Target, a Cyanophyceae HTH hxlR-type domain-containing protein: MDHQRGFQQGEHQGECKAELALKVIQGRWSVLILRELVDGIQRFSDLQRALEGVSQKVLTAQLRDLEADGVVHRTIHPEVPPRVDYALTDLGIELLPVLDGLHAWGERQADFNAASR

Starting binder, a 125-residue nanobody (VHH): EVQLVESGGGVVQPGGSLRLSCAASGFEIKYYYMSWVRQAPGKGPEWVSSINGVTGYELYADSVKGRFTISRDNSKNTLYLQMNSLRPEDTALYYCARDLFWLFFRRRPRYYQHSSQGTLVTVSS

Folding the sequences together gives this model.
Amino acid sequence: MDHQRGFQQGEHQGECKAELALKVIQGRWSVLILRELVDGIQRFSDLQRALEGVSQKVLTAQLRDLEADGVVHRTIHPEVPPRVDYALTDLGIELLPVLDGLHAWGERQADFNAASR
Amino acid sequence: EVQLVESGGGVVQPGGSLRLSCAASGFEIKYYYMSWVRQAPGKGPEWVSSINGVTGYELYADSVKGRFTISRDNSKNTLYLQMNSLRPEDTALYYCARDLFWLFFRRRPRYYQHSSQGTLVTVSS
């Protein structure tokens, strides 16, 4: 079987880095969770309260996905009962300038739509 | 370990120029908002300028627009502030910071996650 193993393996299909980054923020609540964490909210109950309409099951899954993506970390403090805190990692903080860029692009796109009416 | 070390301060006459430098280690400035902040004697901190490390977008306080220019050299991991047409009211301790900033989505004032100790700029006759 002949294939271009050496070069293509370094450039694997589905490893577009922009696509990988978009998967981090594609969840319905992902950007909103990041916003609350930037504002200093750390507790699950406070996050759920701030994110009106999110169920406990959905918020749990979204936080686990963000943790698996490396943008949020969970700290378990050995209190009785244990206290669980969420915070942005450095990798998570690095998303904030990126999201501002996307927002700026979206504003230009909105201007284009209004002008083309 | 995150460190920020600034330099380039000094004494200049009104109308003069200075260039401040801020060398970063322990992280890459190209991934963050980086800011210059100043604190005049007896006053609280005043935001001066920021750069979006990812996009290069620059922000300036109204008091310095047209006179100050923020820039960076990613290969040296160094942030700069070129200060022209200096005025006595620009006299302050200037420091750089890695900024926990989110321009279009934030609901609260800036939070400087890490900051340098500062370099003194004195503008006087």

The site lay mostly on two helical stretches of the target. One supplied V31 and L34 through D39, followed by G40 in a loop. The other supplied D90, I93, E94, L96 through G101, and H103, with L88 on a nearby strand. Numbering is sequential along each chain and follows no antibody scheme.

The starting binder met the second stretch with Y31, Y32, Y33, N52 and V54, while its long third binding loop (CDR3) reached across both. Each candidate was built on the baseline, meaning the best design so far, and compared with it. All structures and effects on binding were computed rather than measured.

## Candidate 1: N52D/R108P

N52D/R108P was predicted to leave the binder far less able to bind the target. Binder N52 had rested against target P97 and hydrogen-bonded to its backbone. Binder R108 had made a salt bridge with target D39 and a hydrogen bond to the V38 backbone.

Neither aspartate nor proline can normally donate such bonds, which may explain the drop. However, the candidate gave no reliable model of the complex, and the two changes could not be judged separately. Both were discarded.

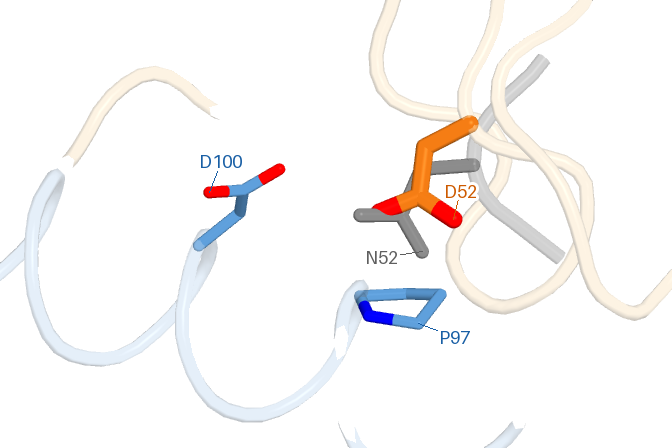
N52D beside target P97 and D100, with the old side chain gray, the new one orange and target residues blue, as in all close-ups. Each close-up shows one of several predicted models, with close polar atoms joined by dashes; the text goes by what most predictions agree on, which may be fewer bonds.

## Candidate 2: V54I

The computed effect of V54I was a decrease in binding. Binder V54 had sat against target P97 and V98, whereas the isoleucine version could not be placed with confidence. Isoleucine is also hydrophobic and only one carbon larger, so a lack of room was a plausible cause. Valine stayed.

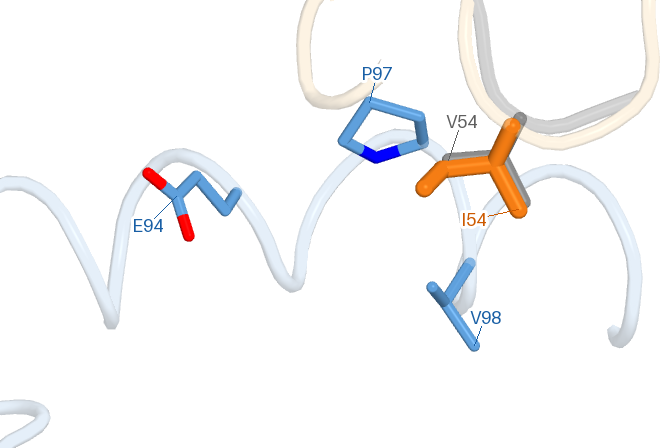
V54I with target E94, P97 and V98.

## Candidate 3: L100V

With L100V, binding was expected to increase over the baseline. The binder's leucine had touched target I93, and the shorter valine touched both I93 and V38, bridging the two helical stretches.

The surrounding loop adjusted too. Binder F105 traded target H103 for R35, binder W102 lost target V38, and binder R107 lost its salt bridge to target E36. A compact, branched side chain may have seated the loop well enough to outweigh those losses. L100V joined the baseline.

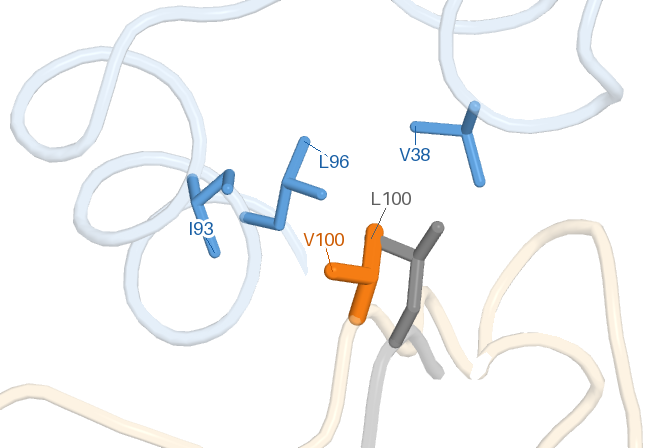
L100V with target V38, I93 and L96.

## Candidate 4: V54T

Once V54T was introduced, the modelled binder was neither appreciably tighter nor weaker. Threonine only grazed target P97 and V98, where valine had made firmer contact. It has nearly valine's shape but is more polar, so this result and V54I together suggested that size mattered more here than hydrophobicity. The baseline kept V54.

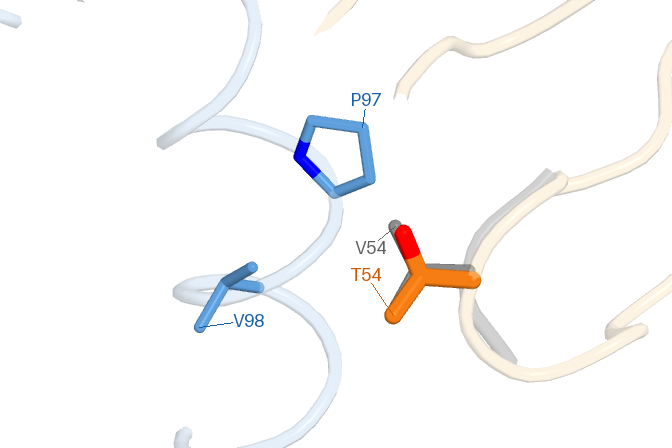
V54T with target P97 and V98.

## Candidate 5: Y111D

With Y111D, the candidate ranked alongside the baseline in predicted binding. Neither tyrosine nor aspartate held a lasting contact with the target. Elsewhere, binder W102 regained target V38, while binder F104 lost its backbone hydrogen bond to target D100, and these shifts may have offset each other. The change was not kept.

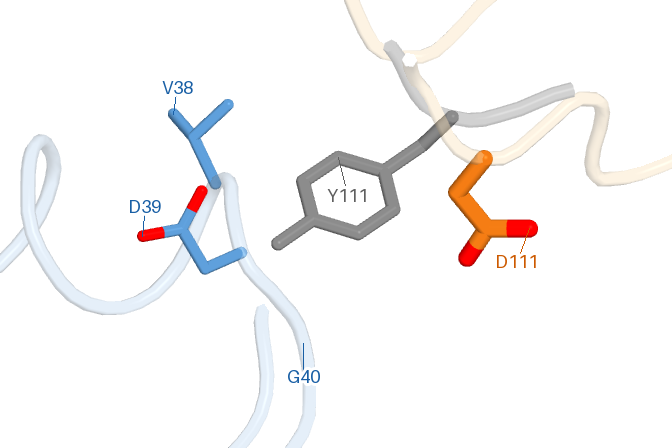
Y111D with target V38, D39 and G40.

## Candidate 6: P109H

P109H was predicted to make the binder better able to bind. Neither residue engaged the target consistently, so direct contacts did not explain the gain. The one new contact was between binder W102 and target V38, but that had also appeared with Y111D without a net benefit. Removing proline's backbone constraint may have let CDR3 settle more comfortably. P109H was carried forward with L100V.

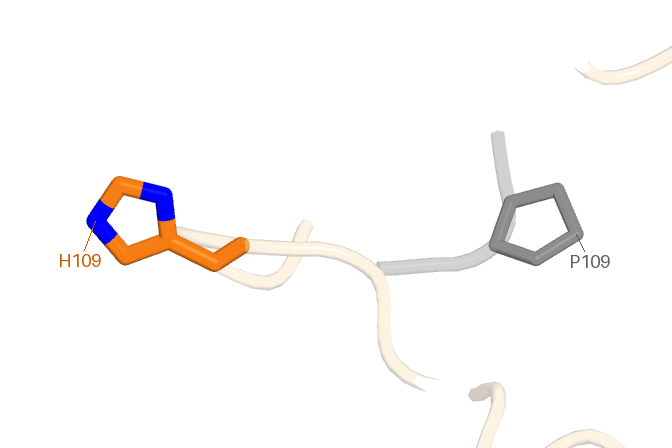
P109H, with the old binder laid onto the new pose and no target residue near enough to draw.

## Candidate 7: Y31N/Y111R

For Y31N/Y111R, the computed result was an increase in binding. Binder N31 lay against target E94, as the tyrosine had. Binder Y111 had only brushed target V38, D39 and G40, whereas R111 hydrogen-bonded to the backbones of L37 and V38 and rested on D39 and G40.

Arginine suits the end of a helix, where backbone carbonyls are exposed, so it offered the more visible explanation. Still, neither change was tested alone, and the credit belonged to the pair. Both entered the baseline.

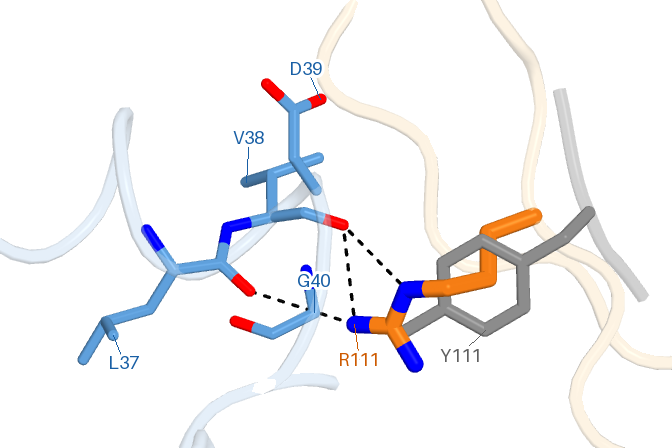
Y111R with target L37, V38, D39 and G40.

## Candidate 8: N31F/R98Y

After N31F/R98Y, binding was expected to fall far below the baseline. Binder N31 had touched target E94, and binder R98 had formed a salt bridge with target D90. No dependable pose emerged to show the new contacts.

Tyrosine cannot replace arginine's charge, and position 31 had already accommodated an aromatic ring, so losing the salt bridge was the likelier cause, though an unproven one. Neither change was kept.

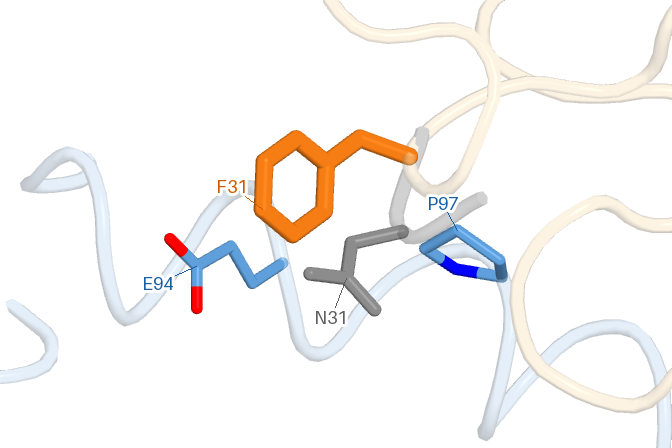
N31F with target E94 and P97.

## Candidate 9: F105Q

Introducing F105Q gave a weaker predicted binder. The binder's phenylalanine had lain against target V31 and R35, while glutamine touched V38 instead. Binder V100 lost target V38, and binder F104 no longer packed against target D100. Binder R106 also replaced R107 as the positive charge close to target R35.

The ring probably covered nonpolar surface and steadied its neighbors in a way that a flexible, polar side chain could not. F105 stayed.

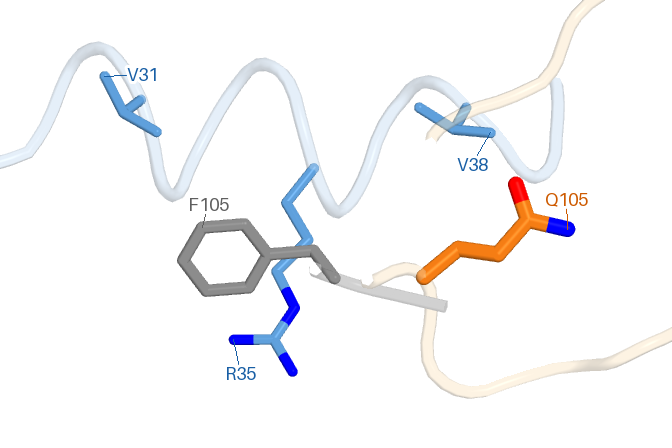
F105Q with target V31, R35 and V38.

## Candidate 10: F104L

F104L placed the candidate about level with the baseline in modelled binding. Leucine kept the backbone hydrogen bond to target D100 and the contact with target H103, giving up only the packing against D100. An aromatic ring therefore seemed dispensable here, which made sense for a residue that bonded through its main chain. The baseline retained F104.

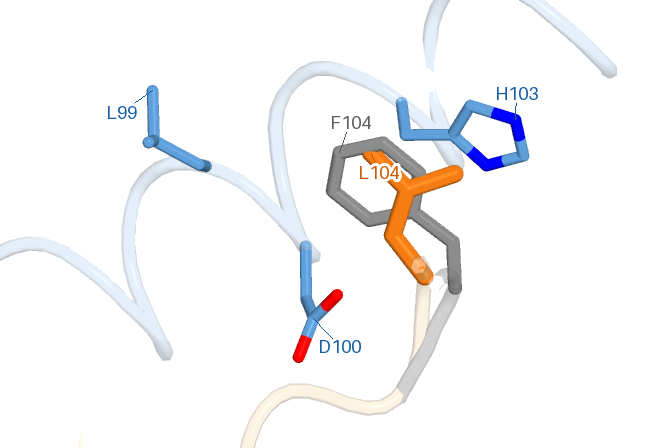
F104L with target L99, D100 and H103.

## Candidate 11: F104H/R107D

F104H/R107D was predicted to leave the binder less able to bind. Binder H104 still touched target D100 and H103 and added a hydrogen bond to H103, but lost the backbone bond to D100. Binder R107 had formed salt bridges with target E36 and D39 in this baseline, whereas D107 made no persistent contact. Binder F105 also lost target V31.

Reversing the charge removed a possible repulsion from target R35, but at the price of two salt bridges. Either change could have contributed to the decline, and both were dropped.

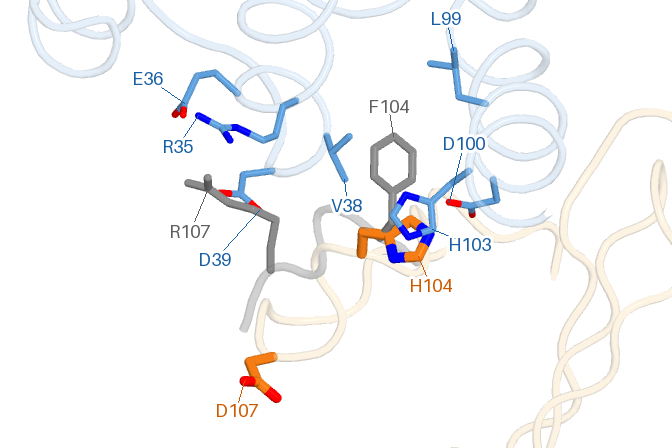
F104H/R107D with target residues including R35, E36, D39, D100 and H103.

## Candidate 12: W102H

The computed effect of W102H was a large decrease in binding. Binder W102 had spanned both helical stretches, touching target V31, L34, R35, V38, L96 and L99. Histidine reached only L96, L99 and D100, with a hydrogen bond to D100. The backbone bond from binder F104 to target D100 and the salt bridge from binder R107 to target D39 also disappeared.

The smaller, more polar ring apparently could not fill this largely hydrophobic pocket. Tryptophan stayed.

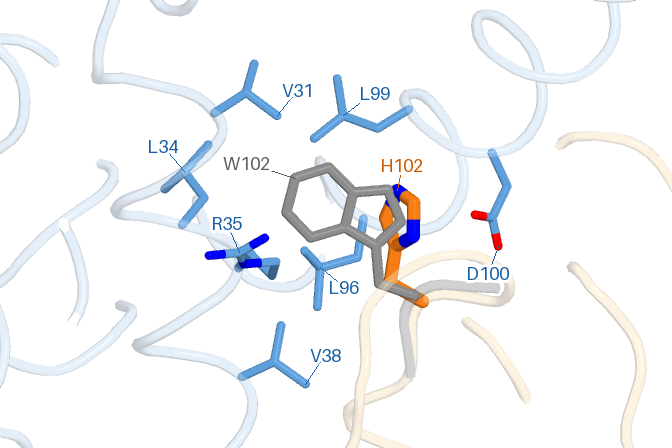
W102H with target V31, L34, R35, V38, L96, L99 and D100.

## Candidate 13: R98V/W102M

With R98V/W102M, binding was expected to drop sharply from the baseline. The candidate could not be positioned reliably, so its contacts were unknown. Valine could not reproduce the salt bridge from binder R98 to target D90, and methionine, although hydrophobic, lacks the broad, flat surface of binder W102. Either loss might have been enough, and the pair was rejected.

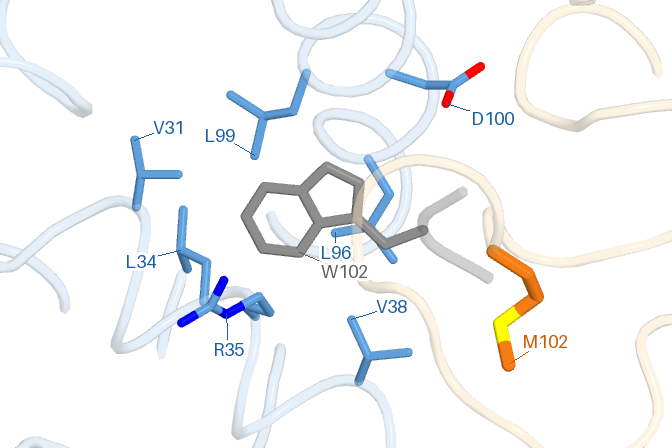
W102M with target V31, L34, R35, V38, L96, L99 and D100.

## Candidate 14: V54M

Once V54M was introduced, the binder was predicted to be much weaker. Valine had fitted against target P97 and V98, while methionine yielded no trustworthy pose. With threonine tolerated and both larger side chains disfavored, the simplest reading was that this position had little room to spare. V54 remained.

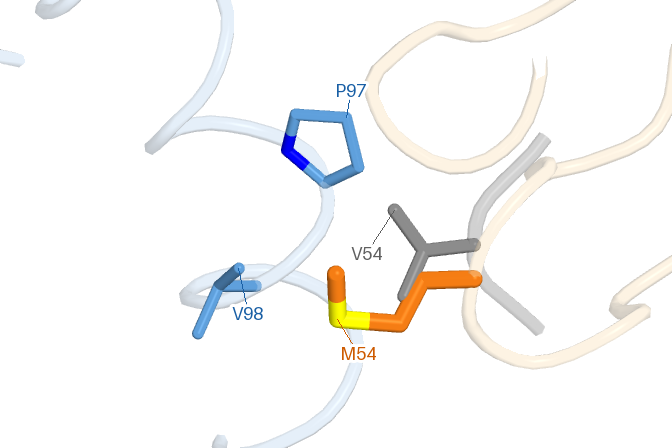
V54M with target P97 and V98.

## Candidate 15: Y32L

Y32L put the candidate far below the baseline in predicted binding. Leucine still touched target I93 and E94 but could not make the tyrosine's hydrogen bond to E94. Binder F105 also lost target V31. Hydrophobic contact alone seemed insufficient here, although the roles of the hydroxyl and the ring were not separated. Y32 was retained.

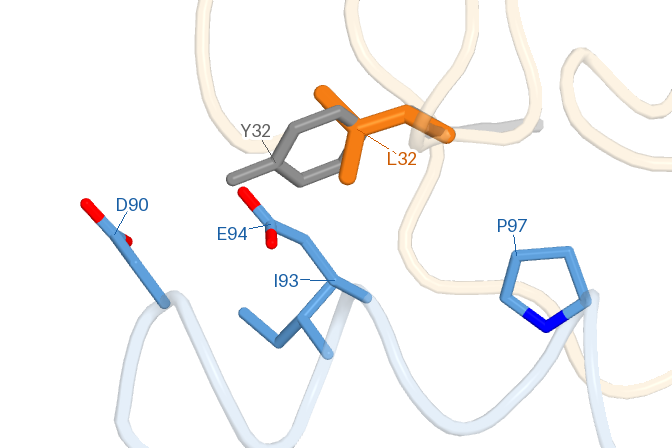
Y32L with target D90, I93, E94 and P97.

## Candidate 16: F101W

F101W was predicted to reduce the binder's ability to bind. Both rings only skimmed target L96 and D100, so the contacts did not account for the result. The bulkier tryptophan may have fitted less well within the binder's own loop. The change was discarded.

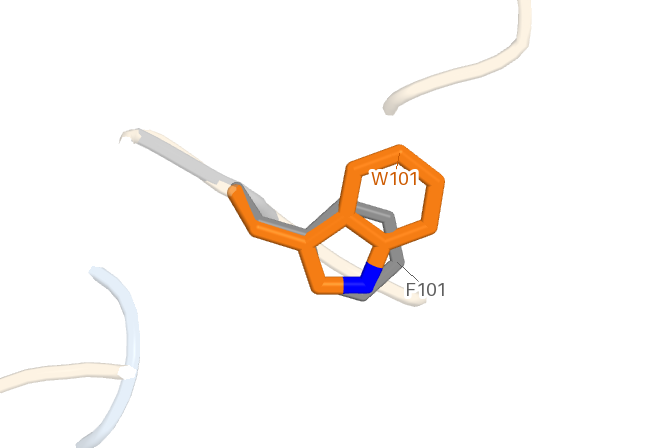
F101W, with no target residue near enough to draw.

## The resulting design

The best design was candidate 7, which carried Y31N/L100V/P109H/Y111R: EVQLVESGGGVVQPGGSLRLSCAASGFEIKNYYMSWVRQAPGKGPEWVSSINGVTGYELYADSVKGRFTISRDNSKNTLYLQMNSLRPEDTALYYCARDVFWLFFRRRHRRYQHSSQGTLVTVSS

It ranked far above the starting binder in predicted binding, and its interface was modelled with moderate confidence.

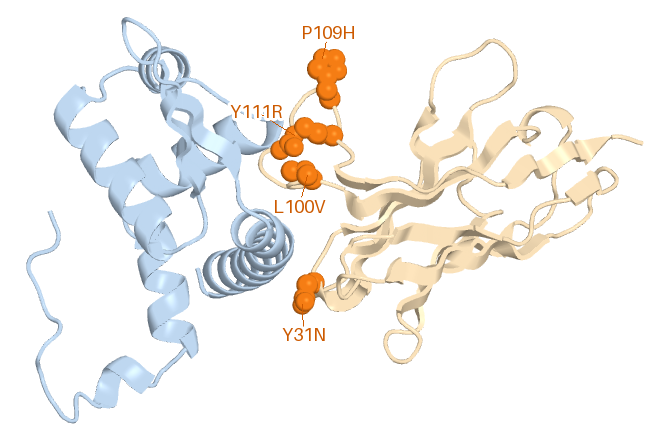
The whole final complex, with the target pale blue, the binder pale orange and side chains that differ from the start as orange spheres.

## What this target wanted

The predictions favored a hydrophobic center spanning both helical stretches. That meant tryptophan at binder position 102, a compact valine at 100 between target V38 and I93, and phenylalanine at 105 against target V31 and R35. Binder position 104 accepted phenylalanine or leucine, both of which kept the backbone bond to target D100.

Around that center, the favored design met the target's acidic residues with hydrogen bonds and positive charges. Binder Y32 paired with target E94, binder Y33 with target D100, binder R98 and Q113 with target D90, and binder R107 with target E36 and D39. Binder N52 and R111 bonded to the target's backbone. Of these, Y32 had the clearest individual support, since N52, R98 and R107 were replaced only in pairs, R111 arrived together with N31, and Y33 and Q113 were never varied. Histidine was also preferred over proline at binder position 109, despite making no lasting contact.

The predictions argued against enlarging binder positions 54 or 101, replacing Y32 with leucine, or putting smaller polar residues at 102 or 105. More tentatively, they also argued against removing the arginines that faced the target's acidic side chains.